# Fitting an antibody to the charges and rings of ThiS

How should a binder cover a surface where a phenylalanine and a proline sit directly beside an arginine and a glutamate? The rings suit nonpolar neighbors, while the charges are costly to bury without partners. This site on the sulfur carrier protein ThiS, from Verrucomicrobiae, posed that problem for an antibody Fv. All structures and binding effects were computed, not measured.

Target: MQVTVNGTPTQFSGTSSTVAALLDFLGLAGKPVVVELNQRALFPRELASTPLAEGDVLELVQITAGG

Starting antibody: VH: EVQLVESGGGLVQPGGSLRLSCAASGFTFSDNDMNWVRQAPGKGLEWVGEIMAKANVYTTHYAESVKGRFTISRDDSKNSLYLQMNSLKTEDTAVYYCARLAKEEPRGKIYAEFLDPWGQGTTVTVSS VL: DIVMTQTPLSLSVTPGQPASISCKSSQSLQYLPGIYLLNWVLQKPGQSPQRLIYEGSRRASGVPDRFSGSGSGTDFTLKISRVEAEDVGVYYCMQIWMNPTFGQGTKLEIK

Here is the predicted structure of the unmutated complex.
């Protein structure tokens, strides 16, 4: 399937069609990233269970530790 | 009025089984993740598990203390949440609450999430 | 699991005086700047738990403004500026980053 990641078309073919699988495909598994899927932010607990669809738009933003 | 009502609690022997129900009203049940939380006598709150909404394919998660013994399910057509408890132990003795993971109106794109409402609880006693 | 540690576990306060409850998480709960996946829950005697504070600092509807939440990253504080008799109960911090976990609870009493 094709999704758009930070404005870049991305062809994704993984073992599952979840946001967590896409992050793993992109080398971002386990990294502190906020995911926005179709202009809606996803909490970390939702990533493994949120399905992706053809043409979905994702914005990925790195989380920095605050003090 | 948003409401959750638990039922099915009772006395059961160790090794036994019990099924709890939670009846929901006043909101779109299928849009909400649902949770079970328990409280042993004189103790604090302990999260038991969740079942996510339809959008997250009804994915379940469990506390390690109940994994493999408890199963959470839901029936969106009946606005009902269930907890099947098998292989019960005395440490499972508690008041069991169901709770909705509610989403508050966002600041910008970010929804706040919190458990509201909670039901009144149903008491499970596991004793010889 | 993310471990939540509350201090104190018990607090006895003269009416009208302030109270402060600390909660520490085993990892950062910062989702975005100023947005923490940390809630406070109150359980009054004989009642079911009820919402109090979410996102670390945001009061739930109907919660008096004498309650405030603050903190960052791993360290969070719930403050009551003037304790009233109706504030008696057990206060829990709770994270919703992943599988929810609660602090041990802080019992607030009037002395």
């Amino acid at each position: 399937m094709q999704v758009t990641v930070n404005g870049t078309p991305t062809q994704f073919s993984g073992t599952s069609s979840t946001v967590a699988a896409l992050l793993d495909f992109l080398g971002l598994a386990g990294k502190p990233v906020v995911v926005e899927l179709n202009q809606r932010a996803l909490f970390p607990r939702e990533l493994a269970s949120t399905p992706l669809a053809e043409g979905d738009v994702l914005e990925l933003v790195q989380i920095t530790a605050g003090g | 009025e948003v409401q959750l009502v638990e039922s099915g609690g009772g006395l059961v022997q160790p090794g036994g089984s019990l099924r709890l129900s939670c009846a929901a009203s006043g909101f779109t049940f299928s849009d909400n993740d649902m949770n079970w939380v328990r409280q042993a006598p004189g103790k604090g709150l302990e999260w038991v598990g969740e079942i996510m909404a339809k959008a997250n394919v009804y994915t379940t998660h469990y506390a390690e203390s109940v994994k493999g013994r408890f199963t959470i399910s839901r029936d969106d057509s009946k606005n009902s949440l269930y907890l099947q408890m098998n292989s019960l132990k005395t440490e499972d003795t508690a008041v069991y609450y169901c709770a909705r993971l509610a989403k508050e109106e966002p600041r910008g794109k970010i929804y706040a999430e919190f458990l509201d409402p909670w039901g009144q609880g149903t008491t499970v006693t596991v004793s010889s | 699991d993310i471990v939540m540690t509350q201090t104190p576990l018990s607090l006895s306060v003269t009416p009208g005086q302030p109270a402060s409850i600390s909660c520490k998480s085993s990892q950062s709960l910062q989702y975005l700047p100023g947005i923490y996946l940390l809630n406070w829950v109150l359980q009054k005697p004989g009642q079911s738990p009820q919402r109090l504070i979410y996102e670390g600092s945001r009061r739930a509807s109907g919660v008096p403004d004498r309650f405030s939440g603050s903190g960052s990253g791993t360290d969070f504080t719930l403050k009551i500026s003037r304790v009233e008799a109706e504030d008696v109960g057990v206060y829990y911090c709770m994270q919703i980053w992943m599988n929810p976990t609660f602090g041990q609870g802080t019992k607030l009493e009037i002395k």

Numbering is sequential along each chain. Antibody residues are marked heavy or light, and unmarked ones belong to ThiS. Each trial modified the best design so far, called the reference.

## Around the target's Arg45

In trial 1, heavy p.Leu101Asp/p.Glu113Tyr was predicted to compromise affinity. In the reference, heavy Glu113 lay against Phe43 and formed a salt bridge with Arg45, which heavy Leu101 only grazed. The variant could not be placed reliably, so neither replacement could be singled out.

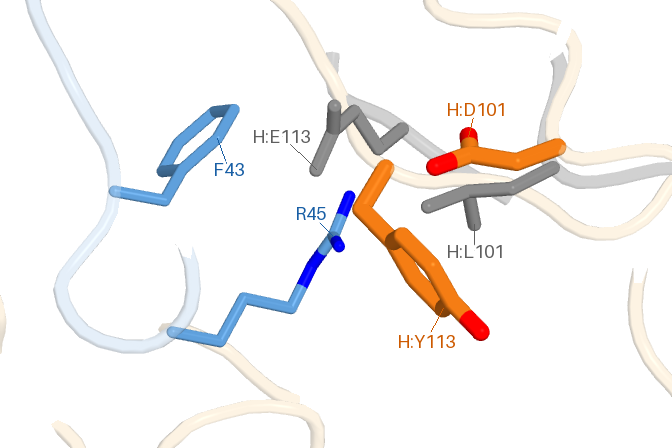
Heavy p.Leu101Asp/p.Glu113Tyr overlaid on the reference pose near Phe43 and Arg45, with old side chains gray, new ones orange and target residues blue. These views use one predicted model apiece and draw its polar contacts as dashes; only those that persist from model to model count as bonds in the text.

Trial 2 tested heavy p.Glu50Gln/p.Val57Ile with light p.Tyr31Glu, and the computed verdict was a loss. Heavy Glu50 had paired with Arg45, and heavy Val57 had touched Pro51. Light Tyr31 had covered Val34, Phe43 and Pro44 while hydrogen-bonding to the Leu42 backbone. No dependable pose emerged, but neutralizing an arginine's partner and putting charge on a nonpolar patch were both plausible costs.

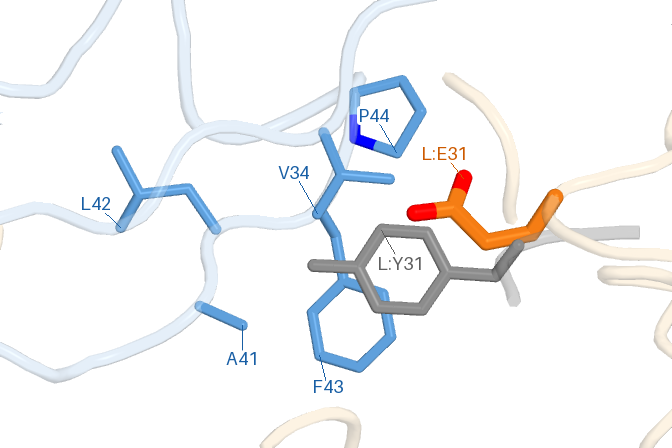
Light p.Tyr31Glu beside Val34, Leu42, Phe43 and Pro44.

## The prolines and the edges of the site

The predicted verdict on trial 3, heavy p.Val57Thr with light p.Leu37His, was reduced binding. Heavy Val57 had rested on Pro51, and light Leu37 on Phe43 and Pro44. More polar side chains may have suited these rings less well, although the variant's placement was uncertain.

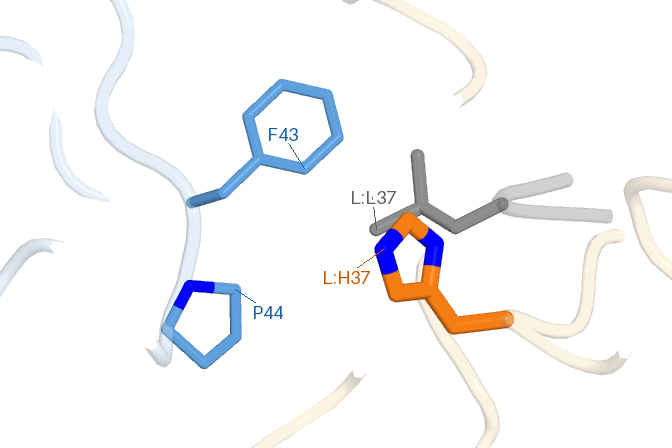
Light p.Leu37His beside Phe43 and Pro44.

For trial 4, heavy p.Met52Phe with light p.Ile96Ser, modelled affinity was essentially unaltered. Heavy Met52 had contacted Glu46, whereas the phenylalanine met Ser49. Light position 96 stayed at the fringe of Arg45. The salt bridge from heavy Asp33 to Arg45 disappeared without an evident net penalty, and the reference stood.

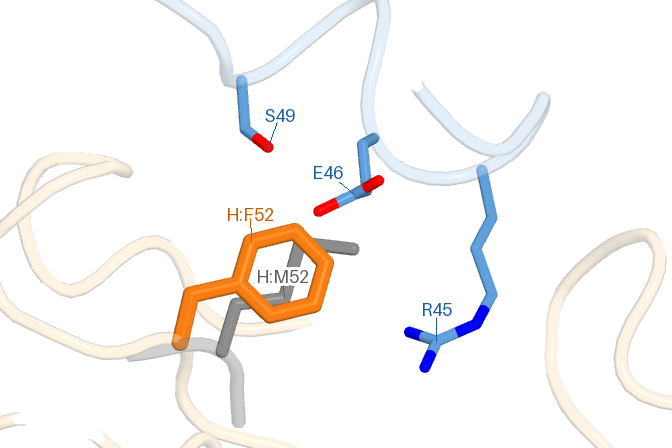
Heavy p.Met52Phe with Arg45, Glu46 and Ser49.

Versus the reference, heavy p.Leu101Gln/p.Tyr111Trp in trial 5 was predicted to bind about equally well. The glutamine made fuller contact with Arg45 than the leucine had, while the tryptophan, like the tyrosine, hardly reached Phe43. Neither replacement was kept.

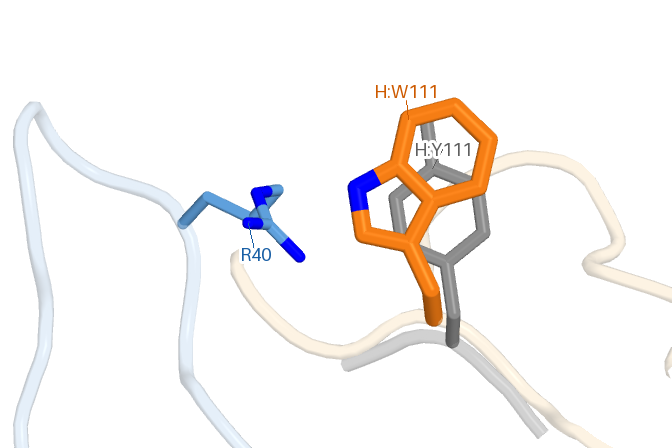
Heavy p.Tyr111Trp near Arg40.

In trial 6, light p.Tyr31Leu/p.Leu37Tyr lowered predicted affinity. Both original residues had covered Phe43 and Pro44, and the variant found no convincing pose. Swapping them preserved the loop's composition, which suggested that the location of each shape mattered. Leucine also lacks tyrosine's hydrogen-bonding hydroxyl.

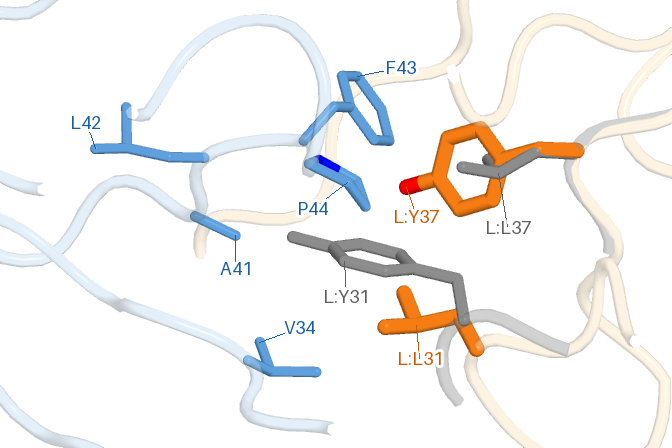
Light p.Tyr31Leu/p.Leu37Tyr overlaid on the reference pose near Val34, Phe43 and Pro44.

Trial 7 tested heavy p.Asn56Asp/p.Ile110Met, and the prediction was a loss. Heavy Asn56 had hydrogen-bonded to Thr50, while heavy Ile110 only brushed Ala41. Aspartate adds a charge and gives up the amide's hydrogen-bond donor, a possible cause that no reliable pose was available to confirm.

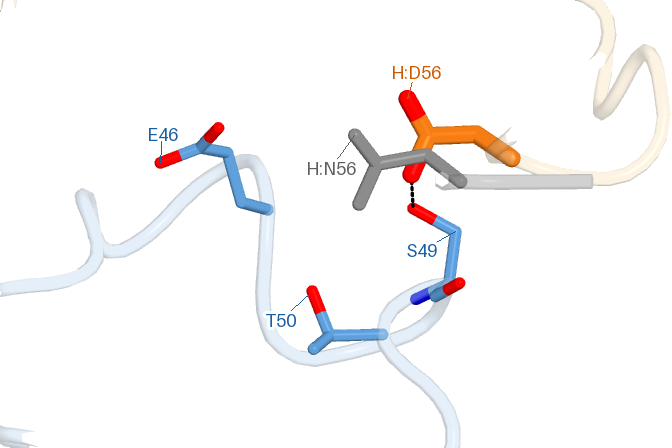
Heavy p.Asn56Asp with Glu46, Ser49 and Thr50.

## Where CDR-H3 and CDR-L1 meet Phe43

The computed verdict on trial 8, heavy p.Lys103Arg/p.Lys109Pro with light p.Tyr31Trp, was improved binding. Heavy Pro109 gave up the lysine's salt bridge to Glu36, but lay against Glu36 and Arg40 and made a backbone-to-backbone hydrogen bond with Ala41. Light Trp31 extended the tyrosine's packing to Ala41 and Leu42, though without its hydrogen bond in this model. Heavy Arg103 reached Phe43 and paired with Glu46, which the lysine had scarcely touched, but also approached the positive Arg40 and Arg45.

A stiffer loop, a broader ring or the new salt bridge could each have helped. All three replacements entered the reference.

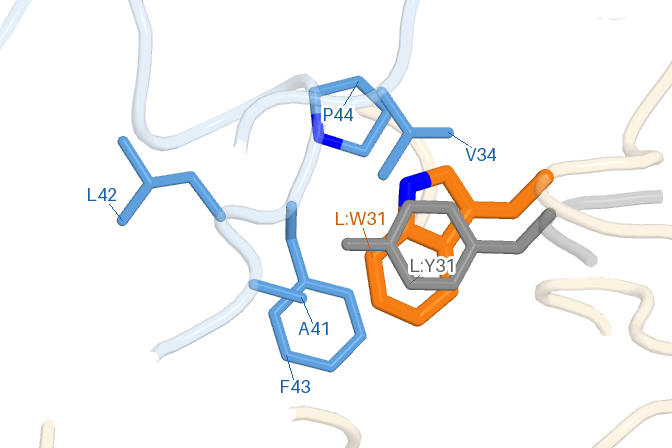
Light p.Tyr31Trp with Val34 and the stretch from Ala41 to Pro44.

For trial 9, heavy p.Glu113Leu with light p.Leu32Ile, modelled affinity improved. Heavy Leu113 kept the Phe43 contact and surrendered the salt bridge to Arg45. Light position 32 touched Val34 before and after. Elsewhere, heavy Arg103 no longer sat close to Arg45, and light Trp31 lost contact with Val34. A nonpolar neighbor probably suited Phe43 better than a carboxylate, although that change was not isolated. Both replacements were carried forward.

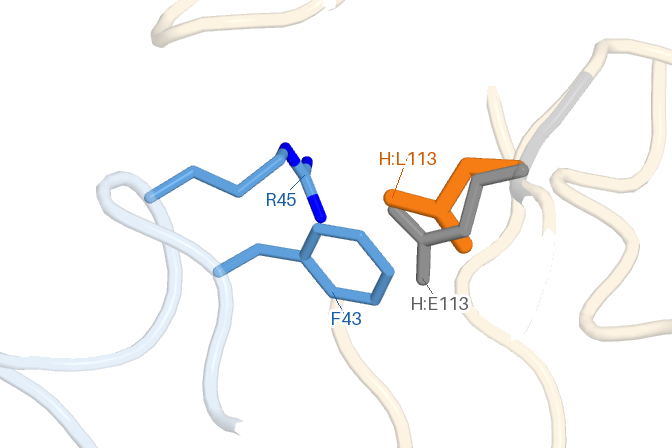
Heavy p.Glu113Leu beside Phe43 and Arg45.

## CDR-L3 and its neighbors

Against this reference, light p.Ile96Val/p.Trp97Tyr in trial 10 was expected to bind about as well. Light Tyr97 preserved both the tryptophan's contact with Pro44 and its main-chain hydrogen bond to Arg45, while light position 96 remained peripheral. The smaller aromatic ring seemed sufficient, but the reference was retained.

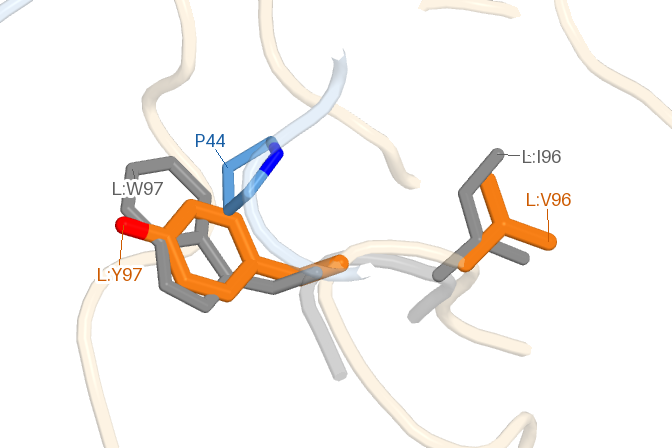
Light p.Ile96Val/p.Trp97Tyr near Pro44.

In trial 11, heavy p.Leu101Phe with light p.Ile96Leu was predicted to weaken affinity. The phenylalanine pressed against Arg45, which heavy Leu101 had only skimmed, and light position 96 still made little contact. These contacts did not explain the loss.

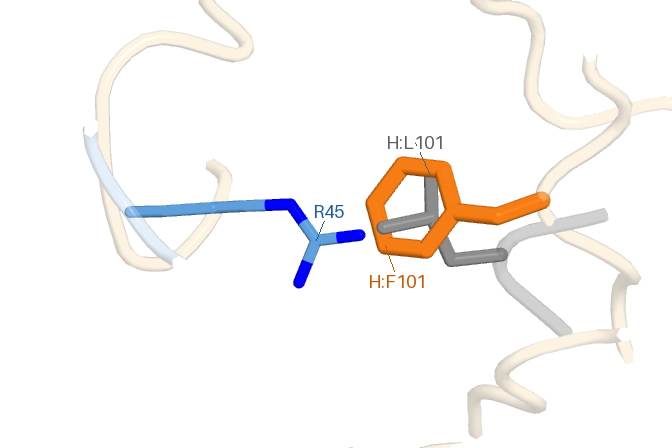
Heavy p.Leu101Phe beside Arg45.

## Between Arg40 and Glu46

Trial 12 tested heavy p.Arg103Lys with light p.Ile32Leu, both returns to starting residues, and the computed verdict was a gain. Heavy Lys103 kept the arginine's Phe43 contact and Glu46 salt bridge without its closeness to Arg40. Light Leu32 still touched Val34. Reduced charge repulsion was a plausible explanation, and this design became the reference.

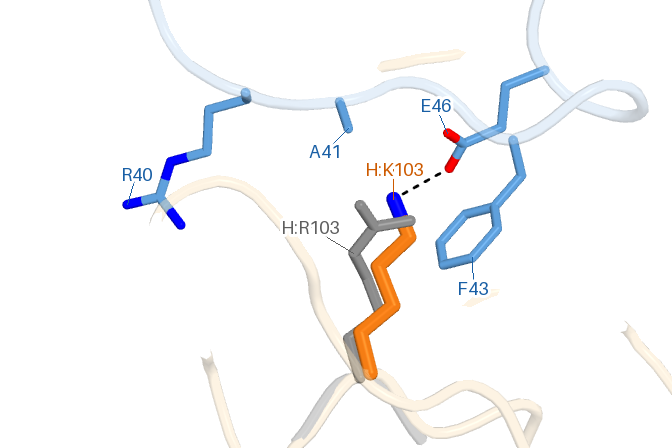
Heavy p.Arg103Lys among Arg40, Ala41, Phe43 and Glu46.

The predicted verdict on trial 13, heavy p.Val57Leu/p.Lys103Gly, was reduced binding. Heavy Leu57 met Pro51 as the valine had, but heavy Gly103 held no lasting contact with the target. Losing the lysine's hold on Phe43 and Glu46 seemed the likelier cause.

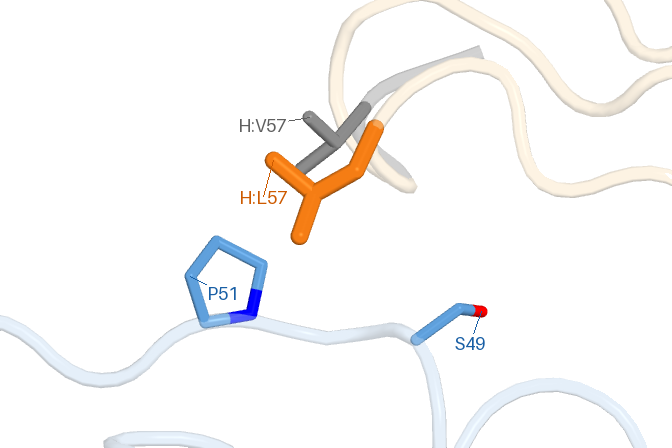
Heavy p.Val57Leu near Ser49 and Pro51.

## Along the stretch from Ala41 to Thr50

For trial 14, heavy p.Leu113Tyr with light p.Trp31Tyr, modelled affinity was severely compromised. In the reference, heavy Leu113 touched Phe43, while light Trp31 spanned Val34 and Ala41 through Pro44 and now hydrogen-bonded to the Leu42 backbone. The variant had no trustworthy pose. One tyrosine may have crowded Phe43 while the other covered less of the patch.

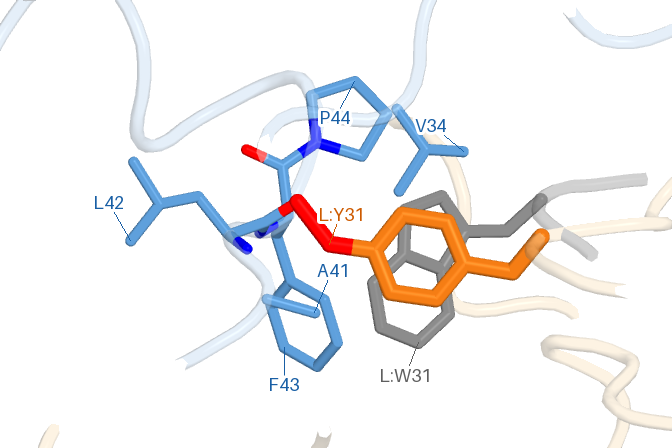
Light p.Trp31Tyr with Val34 and Ala41 through Pro44.

Versus the reference, heavy p.Pro109Lys/p.Leu113Tyr in trial 15 was predicted to bind far worse. Heavy Pro109 had engaged Glu36, Arg40 and the Ala41 backbone, and heavy Leu113 had met Phe43. The new contacts could not be assigned. Every variant carrying heavy Tyr113 fared poorly, which cast suspicion on that bulky ring, though it was never tested alone.

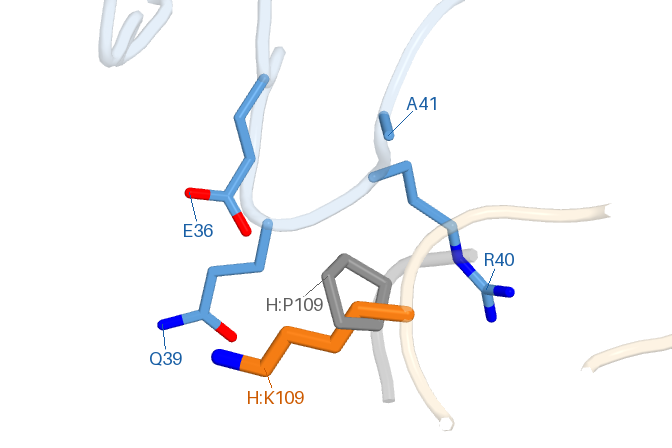
Heavy p.Pro109Lys overlaid on the reference pose near Glu36, Gln39, Arg40 and Ala41.

In trial 16, heavy p.Asn56Gln with light p.Trp97Leu reduced predicted affinity. The glutamine kept a hydrogen bond to Thr50 and reached Glu46, but lost the asparagine's bond to Ser49. Light Leu97 lost both the Pro44 contact and the backbone bond to Arg45.

The pose also shifted. Heavy Asp33 parted from Arg45, while new contacts appeared, including a salt bridge from heavy Asp31 to Arg40. These apparently did not compensate, and the reference stood.

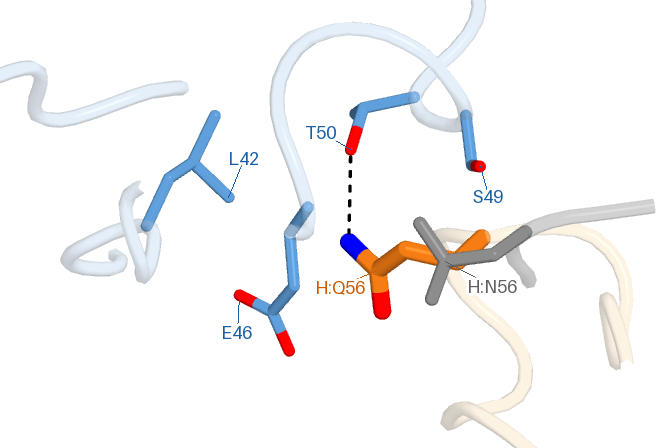
Heavy p.Asn56Gln with Leu42, Glu46, Ser49 and Thr50.

## The whole interface

The best design came from trial 12 and differed from the start by heavy p.Lys109Pro/p.Glu113Leu and light p.Tyr31Trp. It was predicted to bind far better than the start, with moderate confidence in the modelled interface.

Final antibody: VH: EVQLVESGGGLVQPGGSLRLSCAASGFTFSDNDMNWVRQAPGKGLEWVGEIMAKANVYTTHYAESVKGRFTISRDDSKNSLYLQMNSLKTEDTAVYYCARLAKEEPRGPIYALFLDPWGQGTTVTVSS VL: DIVMTQTPLSLSVTPGQPASISCKSSQSLQWLPGIYLLNWVLQKPGQSPQRLIYEGSRRASGVPDRFSGSGSGTDFTLKISRVEAEDVGVYYCMQIWMNPTFGQGTKLEIK

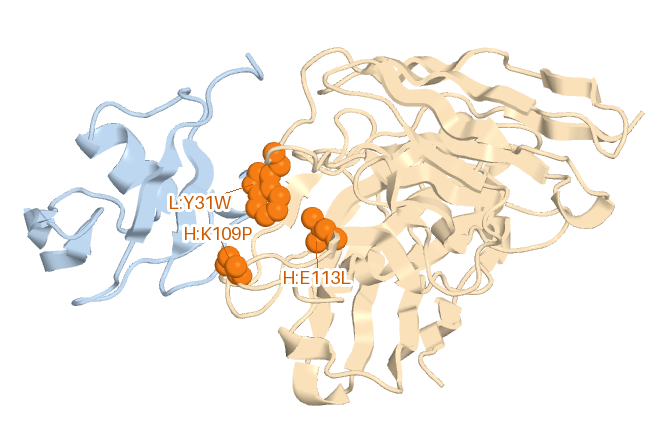
The final complex, with ThiS pale blue, the antibody pale orange and side chains that differ from the start as orange spheres.

The predictions favored nonpolar cover for Val34, Phe43 and Pro44: tryptophan at light 31, leucines at light 32, light 37 and heavy 113, and an aromatic ring at light 97. Around this patch, they favored proline at heavy 109 beside Ala41, a short amide at heavy 56 for Ser49 and Thr50, and lysine at heavy 103 for Glu46. Heavy Asp33 and Glu50 remained the acidic partners of Arg45, and a third acid appeared unnecessary.

Because replacements came in groups, individual preferences remained inferences. With that caution, the predictions argued against charged or smaller polar side chains on the nonpolar patch, bulky rings at heavy 101 or 113, and removing the side chain at heavy 103.